# Design review: a helical minibinder for phage protein gp37

The target is bacteriophage protein gp37 from Eubacteriales, possibly a single domain of it.

Target sequence: MLESINIRPYLAQYHDCIEEVTCGGESGEEARICDYAWILNTMMQCVEYNVSFHFKQTGAKFKRGNRIYQIDRKDQLTQAMKAGIDFRAVEK

Its site is a largely hydrophobic surface formed by a helix and nearby strands, with charged residues around the rim. The 84-residue binder meets it mainly through its first helix.

Starting binder: NPFSRRQRIILVMVYDVALYLWSNGASEKTIREIQRIAEEVKKNPNASLEEAAERVEEVAAKEFPPEVVEEVKRIAEKYKRELQ

Predicted structure:
Amino acid sequence: MLESINIRPYLAQYHDCIEEVTCGGESGEEARICDYAWILNTMMQCVEYNVSFHFKQTGAKFKRGNRIYQIDRKDQLTQAMKAGIDFRAVEK
Amino acid sequence: NPFSRRQRIILVMVYDVALYLWSNGASEKTIREIQRIAEEVKKNPNASLEEAAERVEEVAAKEFPPEVVEEVKRIAEKYKRELQ
Repeated sequence: MLESINIRPYLAQYHDCIEEVTCGGESGEEARICDYAWILNTMMQCVEYNVSFHFKQTGAKFKRGNRIYQIDRKDQLTQAMKAGIDFRAVEK
Repeated sequence: NPFSRRQRIILVMVYDVALYLWSNGASEKTIREIQRIAEEVKKNPNASLEEAAERVEEVAAKEFPPEVVEEVKRIAEKYKRELQ
């Protein structure tokens, strides 16, 4: 399972020069589970510092609560786009 | 930071709801309606969490049965506590 990452120290120091944070799950047979809570937590940190956030792909195994979704490789990009959780920084 | 603390909490709530509805198979129309709510919150420093919660619940109710709408309400309650 992918672990939640605290990027606030990097955002606090570098937000003016960071153009975008990109997140996504792993594709392939040994993909670790991508937890929606990790994705949401990272997006929250980006909103806090007004840094663009892009959910690029779900990965092969995507978790929400107690459900794990198996997502075919051909759908991993489009399903992430359909989730609609990208954040675009407001002009500084 | 261009967003008030209230705006940031409301935005995260709206996105949490979007992720939840998407995971339940929400149509693109439903997700676009949720995104529209997020855009309005970004433009309003005095946005109301209660109003935003009602709007996302209404969007969910158009496509989903009561148990899904109840979970959306529970998500919103989480953020209402955080705002206090």

All structures and binding effects here are model predictions, and experiments might disagree. Each round makes substitutions in the reference, the best binder so far, and is compared with it.

## The first helix and its neighbors

Round 1 pairs Asp16→Trp with Lys42→Glu. Asp16 hydrogen-bonds to target Tyr36, touches Leu40 and forms a salt bridge with Arg64, while Lys42 rests on target Phe87. The pair is expected to weaken binding. The variant cannot be placed reliably; losing the aspartate's polar partners is a plausible cause, though neither substitution is isolated.

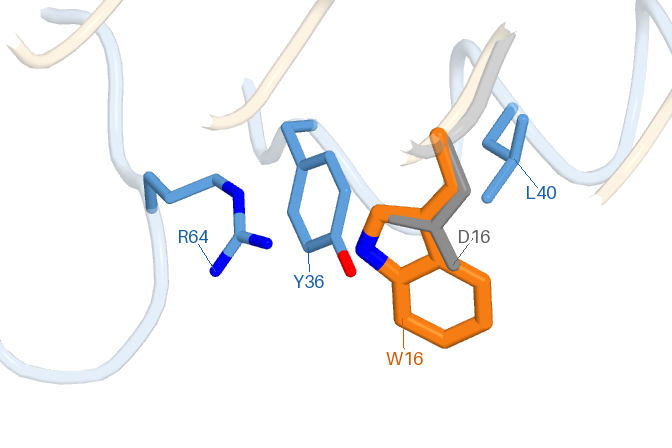
Asp16→Trp laid onto the earlier pose near Tyr36, Leu40 and Arg64, with the old side chain gray, the new one orange and target residues blue. Throughout, dashed lines are the polar contacts of just the one model drawn; the discussion ignores those that don't recur across predictions.

Round 2 combines Tyr15→His and Leu19→Met. Tyr15 touches target Met43 and hydrogen-bonds to the Asp86 backbone; Leu19 sits against target Tyr36, Leu40 and Ile85. The change weakens predicted binding and leaves the pose uncertain. A smaller, more polar ring and a more flexible chain may fit this hydrophobic surface less well.

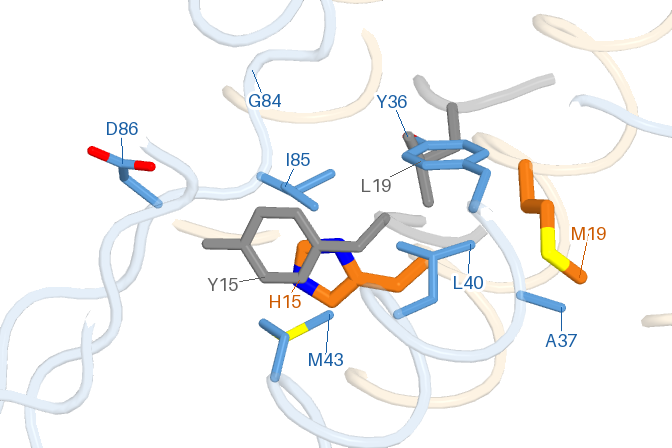
Tyr15→His and Leu19→Met near target Tyr36, Leu40, Met43, Ile85 and Asp86.

Round 3 makes Ser23→Asp, where serine touches target Tyr69. This yields a looser binder in the model, with no dependable pose. A carboxylate may be costly to bury among the target's aromatic rings.

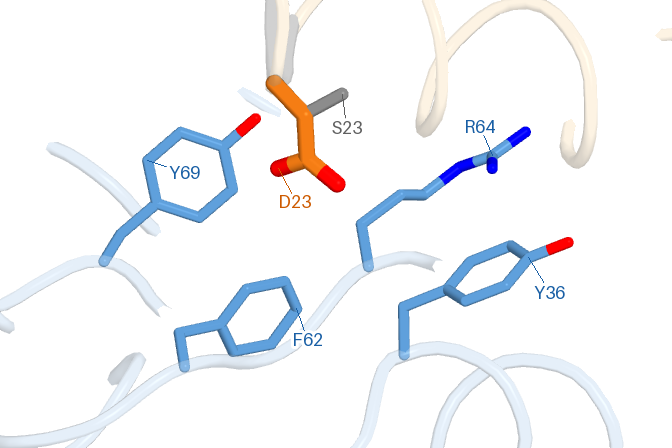
Ser23→Asp laid onto the earlier pose near target Tyr36, Phe62, Arg64 and Tyr69.

Round 4 joins Leu19→Ser to Ile31→Val. Leu19 covers target Tyr36, Leu40 and Ile85, whereas Ile31 only grazes target Lys82, Ala83 and Gly84. When both are introduced, predicted binding is weakened and placement becomes unreliable. The loss of leucine's nonpolar bulk is the likelier explanation.

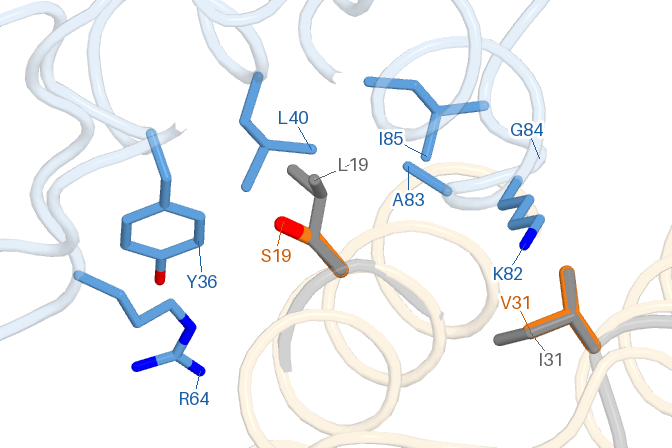
Leu19→Ser and Ile31→Val laid onto the earlier pose near target Tyr36, Leu40, Ala83 and Ile85.

## The rim around target Arg64, Lys82 and Phe87

Round 5 tries Glu28→Asn and Lys42→Arg. Glu28 brushes target Lys82, and Lys42 lies on target Phe87. The predicted effect is affinity-neutral, so the starting design remains the reference. Asn28 is similarly peripheral. Arg42 hydrogen-bonds to the backbone of target Arg88, but the nearby like charge may cancel that benefit.

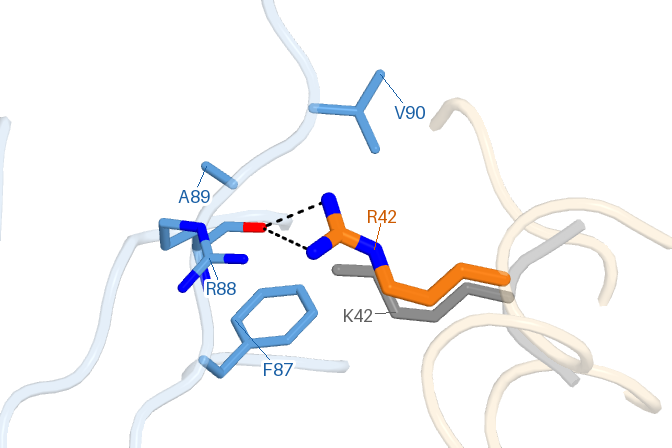
Lys42→Arg near target Phe87, Arg88 and Val90.

Round 6 makes Tyr20→Asp, replacing a ring that leans on target Arg64. This is expected to improve binding greatly, and the variant becomes the reference. Asp20 forms a salt bridge with Arg64, and its backbone hydrogen-bonds to target Tyr36. Binder Leu19 also gains target Ile39 and Phe55, although binder Tyr15 and Trp22 lose some contacts. Both charge pairing and a reseated helix may contribute.

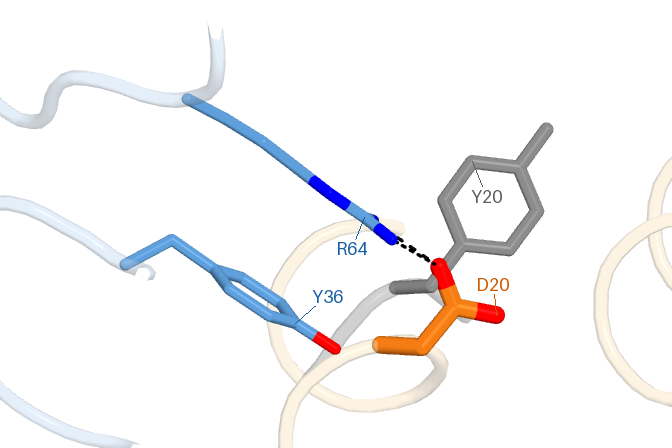
Tyr20→Asp beside target Tyr36 and Arg64.

Round 7 combines Glu28→Gln and Lys78→Phe. Glu28 now rests on target Ala83, and Lys78 skims target Leu40. The pair weakens modelled binding. Gln28 moves to target Lys82, touching it and hydrogen-bonding to its backbone, while Phe78 finds no lasting partner. These contacts do not clearly explain the loss.

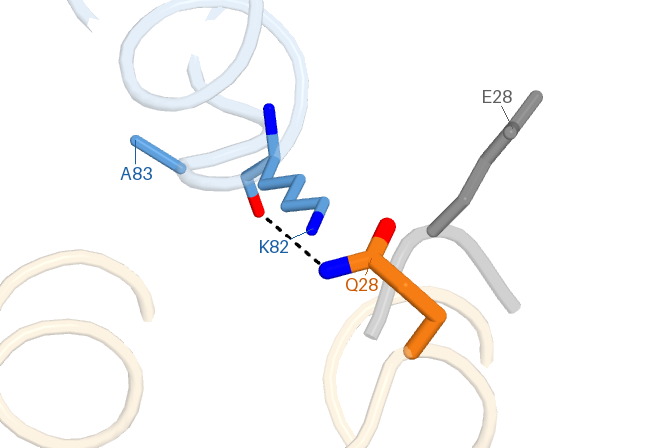
Glu28→Gln beside target Lys82 and Ala83.

## The hydrophobic face and its edges

Round 8 introduces Val12→Trp and Ser23→Ile. Val12 touches target Met44; Ser23 touches target Phe62 and hydrogen-bonds to Arg64. Together they yield a tighter predicted binder, which becomes the reference. Trp12 spans target Met44 and Val47 and hydrogen-bonds to the Met44 backbone, while Ile23 meets target Tyr36 and Phe62. Both probably bury more nonpolar surface, but their contributions cannot be separated.

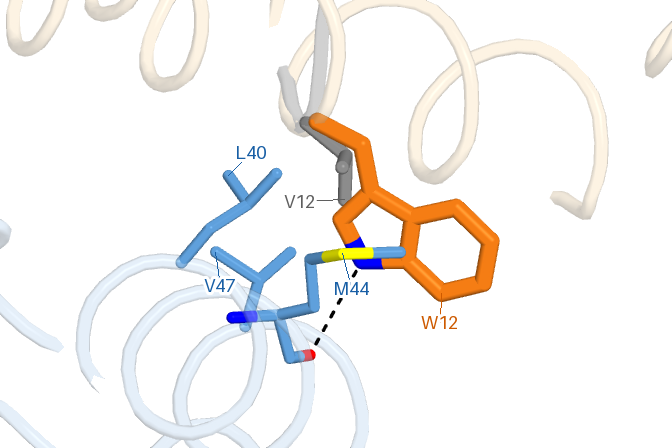
Val12→Trp near target Leu40, Met44 and Val47.

Round 9 pairs Tyr15→Ala with Leu19→Lys. Tyr15 lies against target Phe53, Ile85, Asp86 and Phe87 and keeps its hydrogen bond; Leu19 contacts target Tyr36, Ile39, Leu40, Phe55 and Ile85. With both introduced, predicted binding is greatly weakened, and no trustworthy pose emerges. Removing a ring and putting a charge into a hydrophobic pocket could each be damaging.

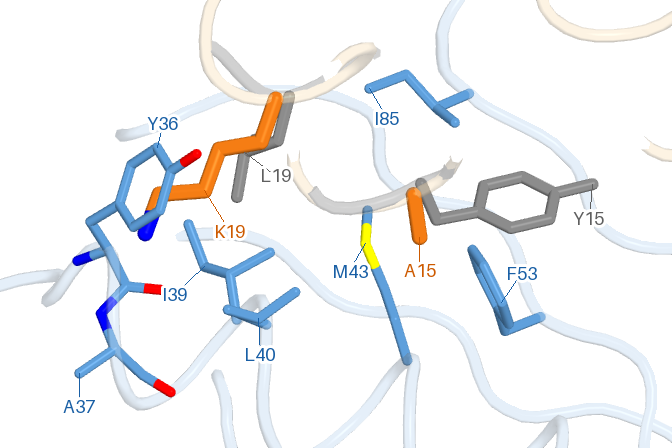
Leu19→Lys and Tyr15→Ala laid onto the earlier pose near target Tyr36, Ile39, Leu40, Phe53 and Ile85.

Round 10 tries Glu28→Lys and Arg32→Tyr. Glu28 touches target Ala83 and hydrogen-bonds to its backbone; Arg32 has no persistent partner. The pair is computed to be affinity-reducing. Tyr32 also stays clear of the target, and Lys28 merely grazes target Lys82. Losing the Ala83 contact and bringing like charges together may account for the decline.

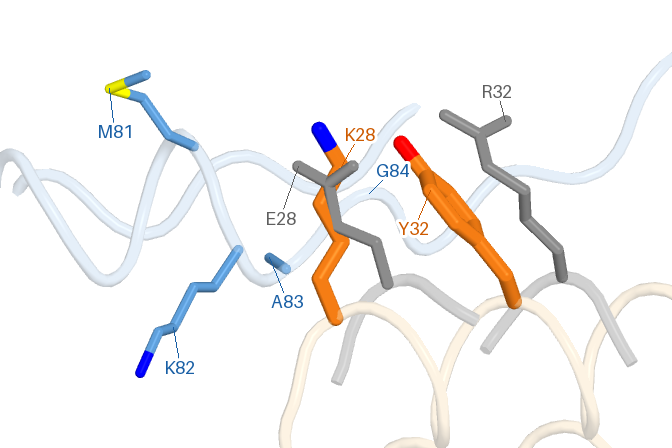
Glu28→Lys and Arg32→Tyr near target Lys82, Ala83 and Gly84.

Round 11 combines Leu19→Ala and Tyr79→Gly. Leu19 fills the pocket between target Tyr36, Ile39, Leu40, Phe55 and Ile85, while Tyr79 brushes target Leu40 and Met44. This is expected to weaken binding sharply. Ala19 reaches only Tyr36, Gly79 makes no stable contact, and the pose shifts, costing binder Trp12 its hydrogen bond. An underfilled pocket is a likely cause, and glycine may also destabilize the binder's fourth helix.

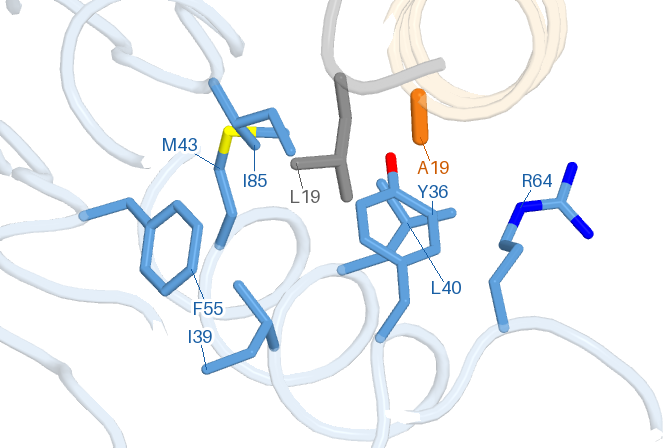
Leu19→Ala among target Tyr36, Ile39, Leu40, Phe55 and Ile85.

Round 12 makes Leu11→Phe and Tyr15→Leu. Leu11 touches target Val47, and Tyr15 lies along target Phe53 and the stretch from Ile85 to Phe87. The pair greatly weakens predicted binding. Phe11 keeps Val47 and adds Phe87, but Leu15 contacts only target Met43 and cannot hydrogen-bond to the Asp86 backbone. Hydrophobicity alone seems insufficient at position 15.

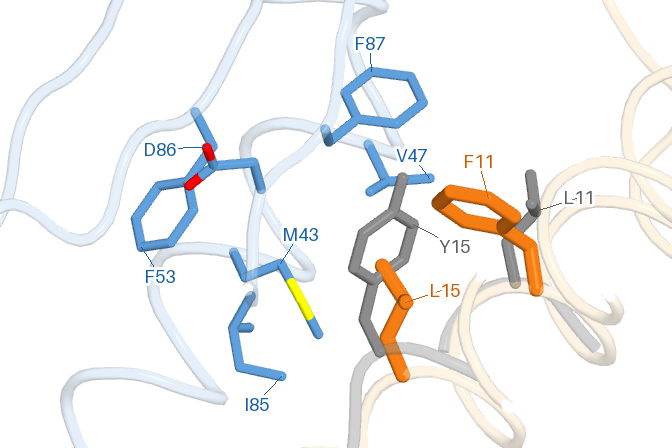
Tyr15→Leu and Leu11→Phe near target Met43, Val47, Phe53, Asp86 and Phe87.

## Around target Arg64 and Glu48

Round 13 makes Glu71→Lys, where the glutamate forms a salt bridge with target Arg64. The substitution yields a looser binder in the model. Lys71 puts a positive charge beside that arginine, so attraction probably turns into repulsion.

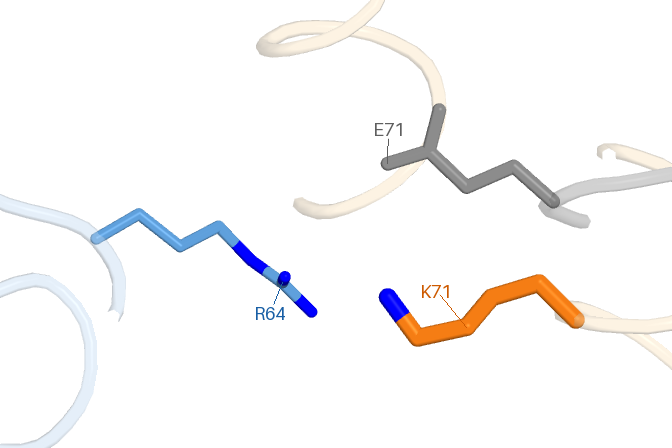
Glu71→Lys beside target Arg64.

Round 14 pairs Arg8→Lys with Asp20→Tyr. Arg8 lies against target Glu48; Asp20 has its salt bridge to target Arg64 and backbone hydrogen bond to Tyr36. When both enter the reference, predicted binding is improved, and they are carried forward. Lys8 retains Glu48. Tyr20 keeps the hydrogen bond and nestles against target Tyr36, Arg64 and Tyr69, and binder Ile23 also reaches Tyr69. This undoes the substitution of round 6. Tyrosine may fit better now that Ile23 is present, though Lys8 could share the credit.

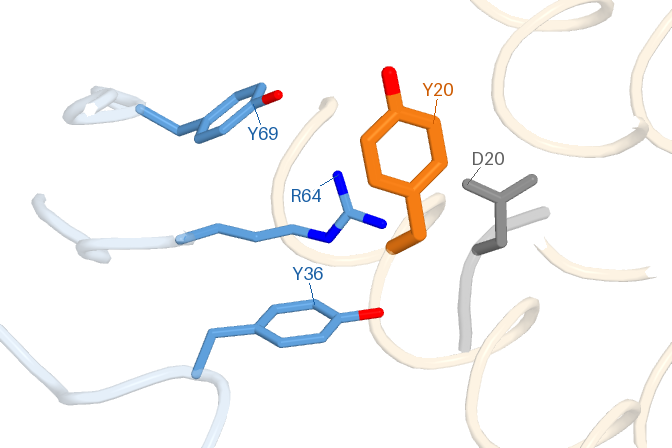
Asp20→Tyr among target Tyr36, Arg64 and Tyr69.

## The binder's N-terminal region and the target helix

Round 15 tries Phe3→Tyr and Leu11→Ala. Phe3 sits against target Phe87 and Val90, and Leu11 against target Val47. The predicted effect is strongly affinity-reducing, with no well-defined pose. The added hydroxyl may suit its nonpolar surroundings poorly, or alanine may leave Val47 uncovered.

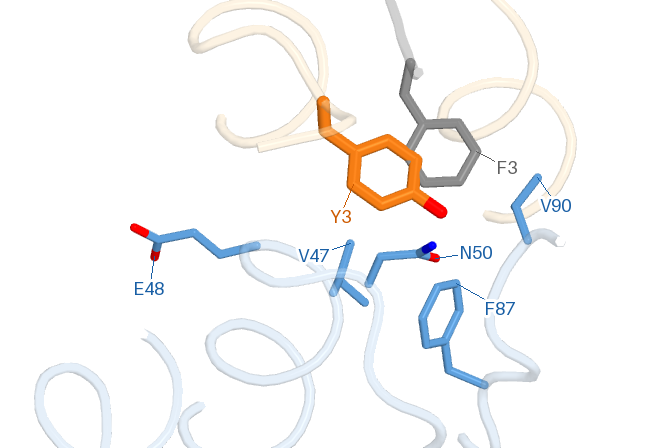
Phe3→Tyr near target Val47, Phe87 and Val90.

Round 16 makes Arg6→Glu, at a position with no consistent target contact. It is expected to leave binding essentially as is, and the reference keeps arginine. Glu6 also stays clear of the target, which probably explains why the charge reversal is tolerated.

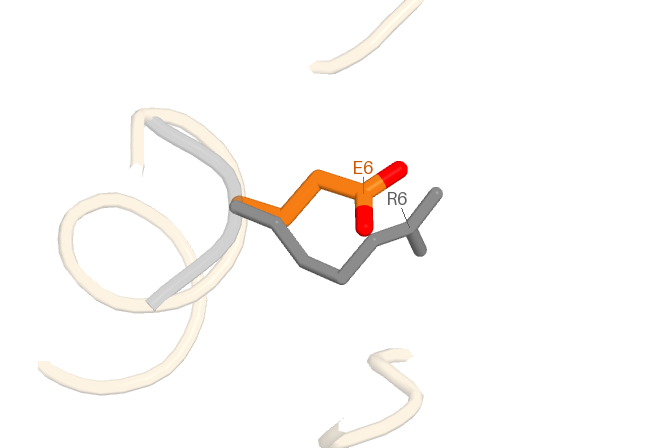
Arg6→Glu, with no target residue close enough to be drawn.

Round 17 combines Trp12→Leu and Gln35→Lys. Trp12 covers target Met44, Val47 and Glu48 and hydrogen-bonds to the Met44 backbone; Gln35 touches target Ile85 and hydrogen-bonds to the Asp86 backbone. The pair weakens computed binding. Leu12 keeps Met44 and Val47 but loses Glu48 and the hydrogen bond. Lys35 trades the glutamine's contacts for a salt bridge with Asp86 and a hydrogen bond to the target Gly84 backbone. These, and a new salt bridge from binder Lys8 to Glu48, apparently fail to compensate.

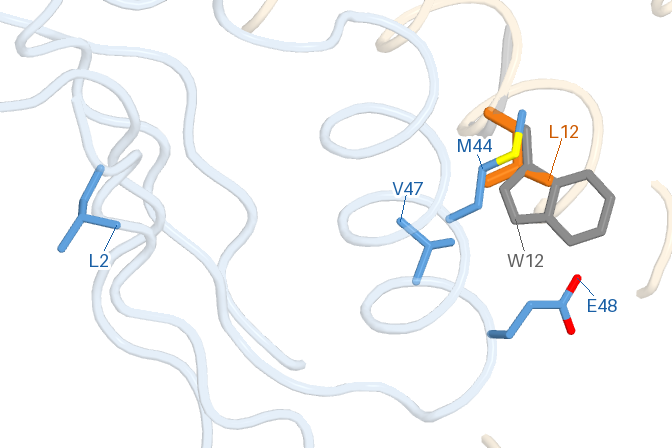
Trp12→Leu near target Met44, Val47 and Glu48.

Round 18 introduces Trp12→Tyr and Asp16→Lys. Trp12 lies along the target helix at Met44, Val47 and Glu48, while Asp16 hydrogen-bonds to target Tyr36 and touches Leu40. This yields a much looser predicted binder that cannot be positioned with confidence. Tyrosine may not reproduce the indole's fit, and lysine cannot accept a hydrogen bond through its side chain as aspartate can.

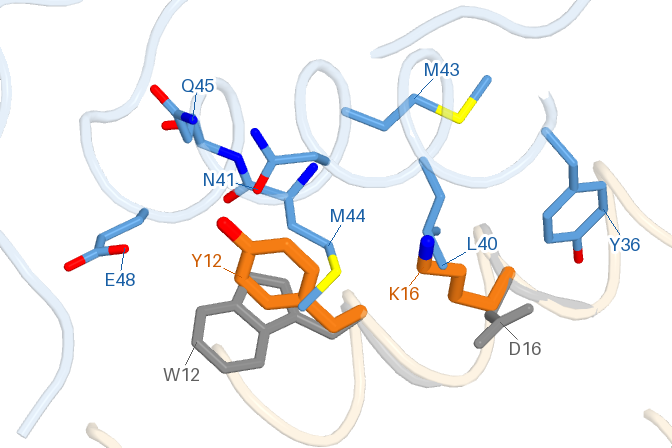
Trp12→Tyr and Asp16→Lys laid onto the earlier pose near target Tyr36, Leu40, Met44 and Glu48.

## What the site asks of a binder

The best design comes from round 14 and carries Arg8→Lys, Val12→Trp and Ser23→Ile, with position 20 back at tyrosine. Its modelled interface is confident, and its predicted binding is far better than the starting design's.

Final binder: NPFSRRQKIILWMVYDVALYLWINGASEKTIREIQRIAEEVKKNPNASLEEAAERVEEVAAKEFPPEVVEEVKRIAEKYKRELQ

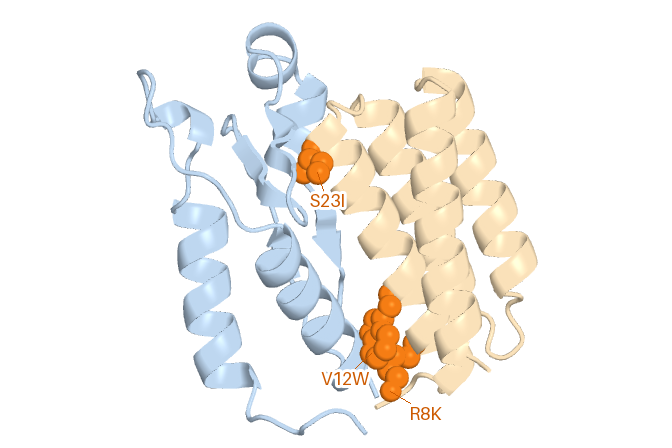
The final complex, with the target pale blue, the binder pale orange and side chains that differ from the start as orange spheres.

The predictions favor a helix that fills the target's hydrophobic face with large side chains. Binder Leu19 occupies the central pocket by target Tyr36, Ile39, Leu40 and Phe55. Binder Tyr15 combines aromatic packing with a hydrogen bond to the target Asp86 backbone, and binder Trp12 does likewise at target Met44. Binder Ile23 covers target Tyr36, Phe62 and Tyr69, while binder Phe3 and Leu11 supply nonpolar contacts at the other end. Most of these preferences rest on paired substitutions, so individual contributions remain uncertain.

At the polar edge, the predictions favor binder Asp16 next to target Tyr36 and binder Glu71 opposite target Arg64. Position 20 can use aspartate or tyrosine, apparently depending on the surrounding residues. They disfavor shrinking the side chains at 15 and 19, placing charge at 19 or aspartate at 23, and pointing a positive side chain at target Arg64.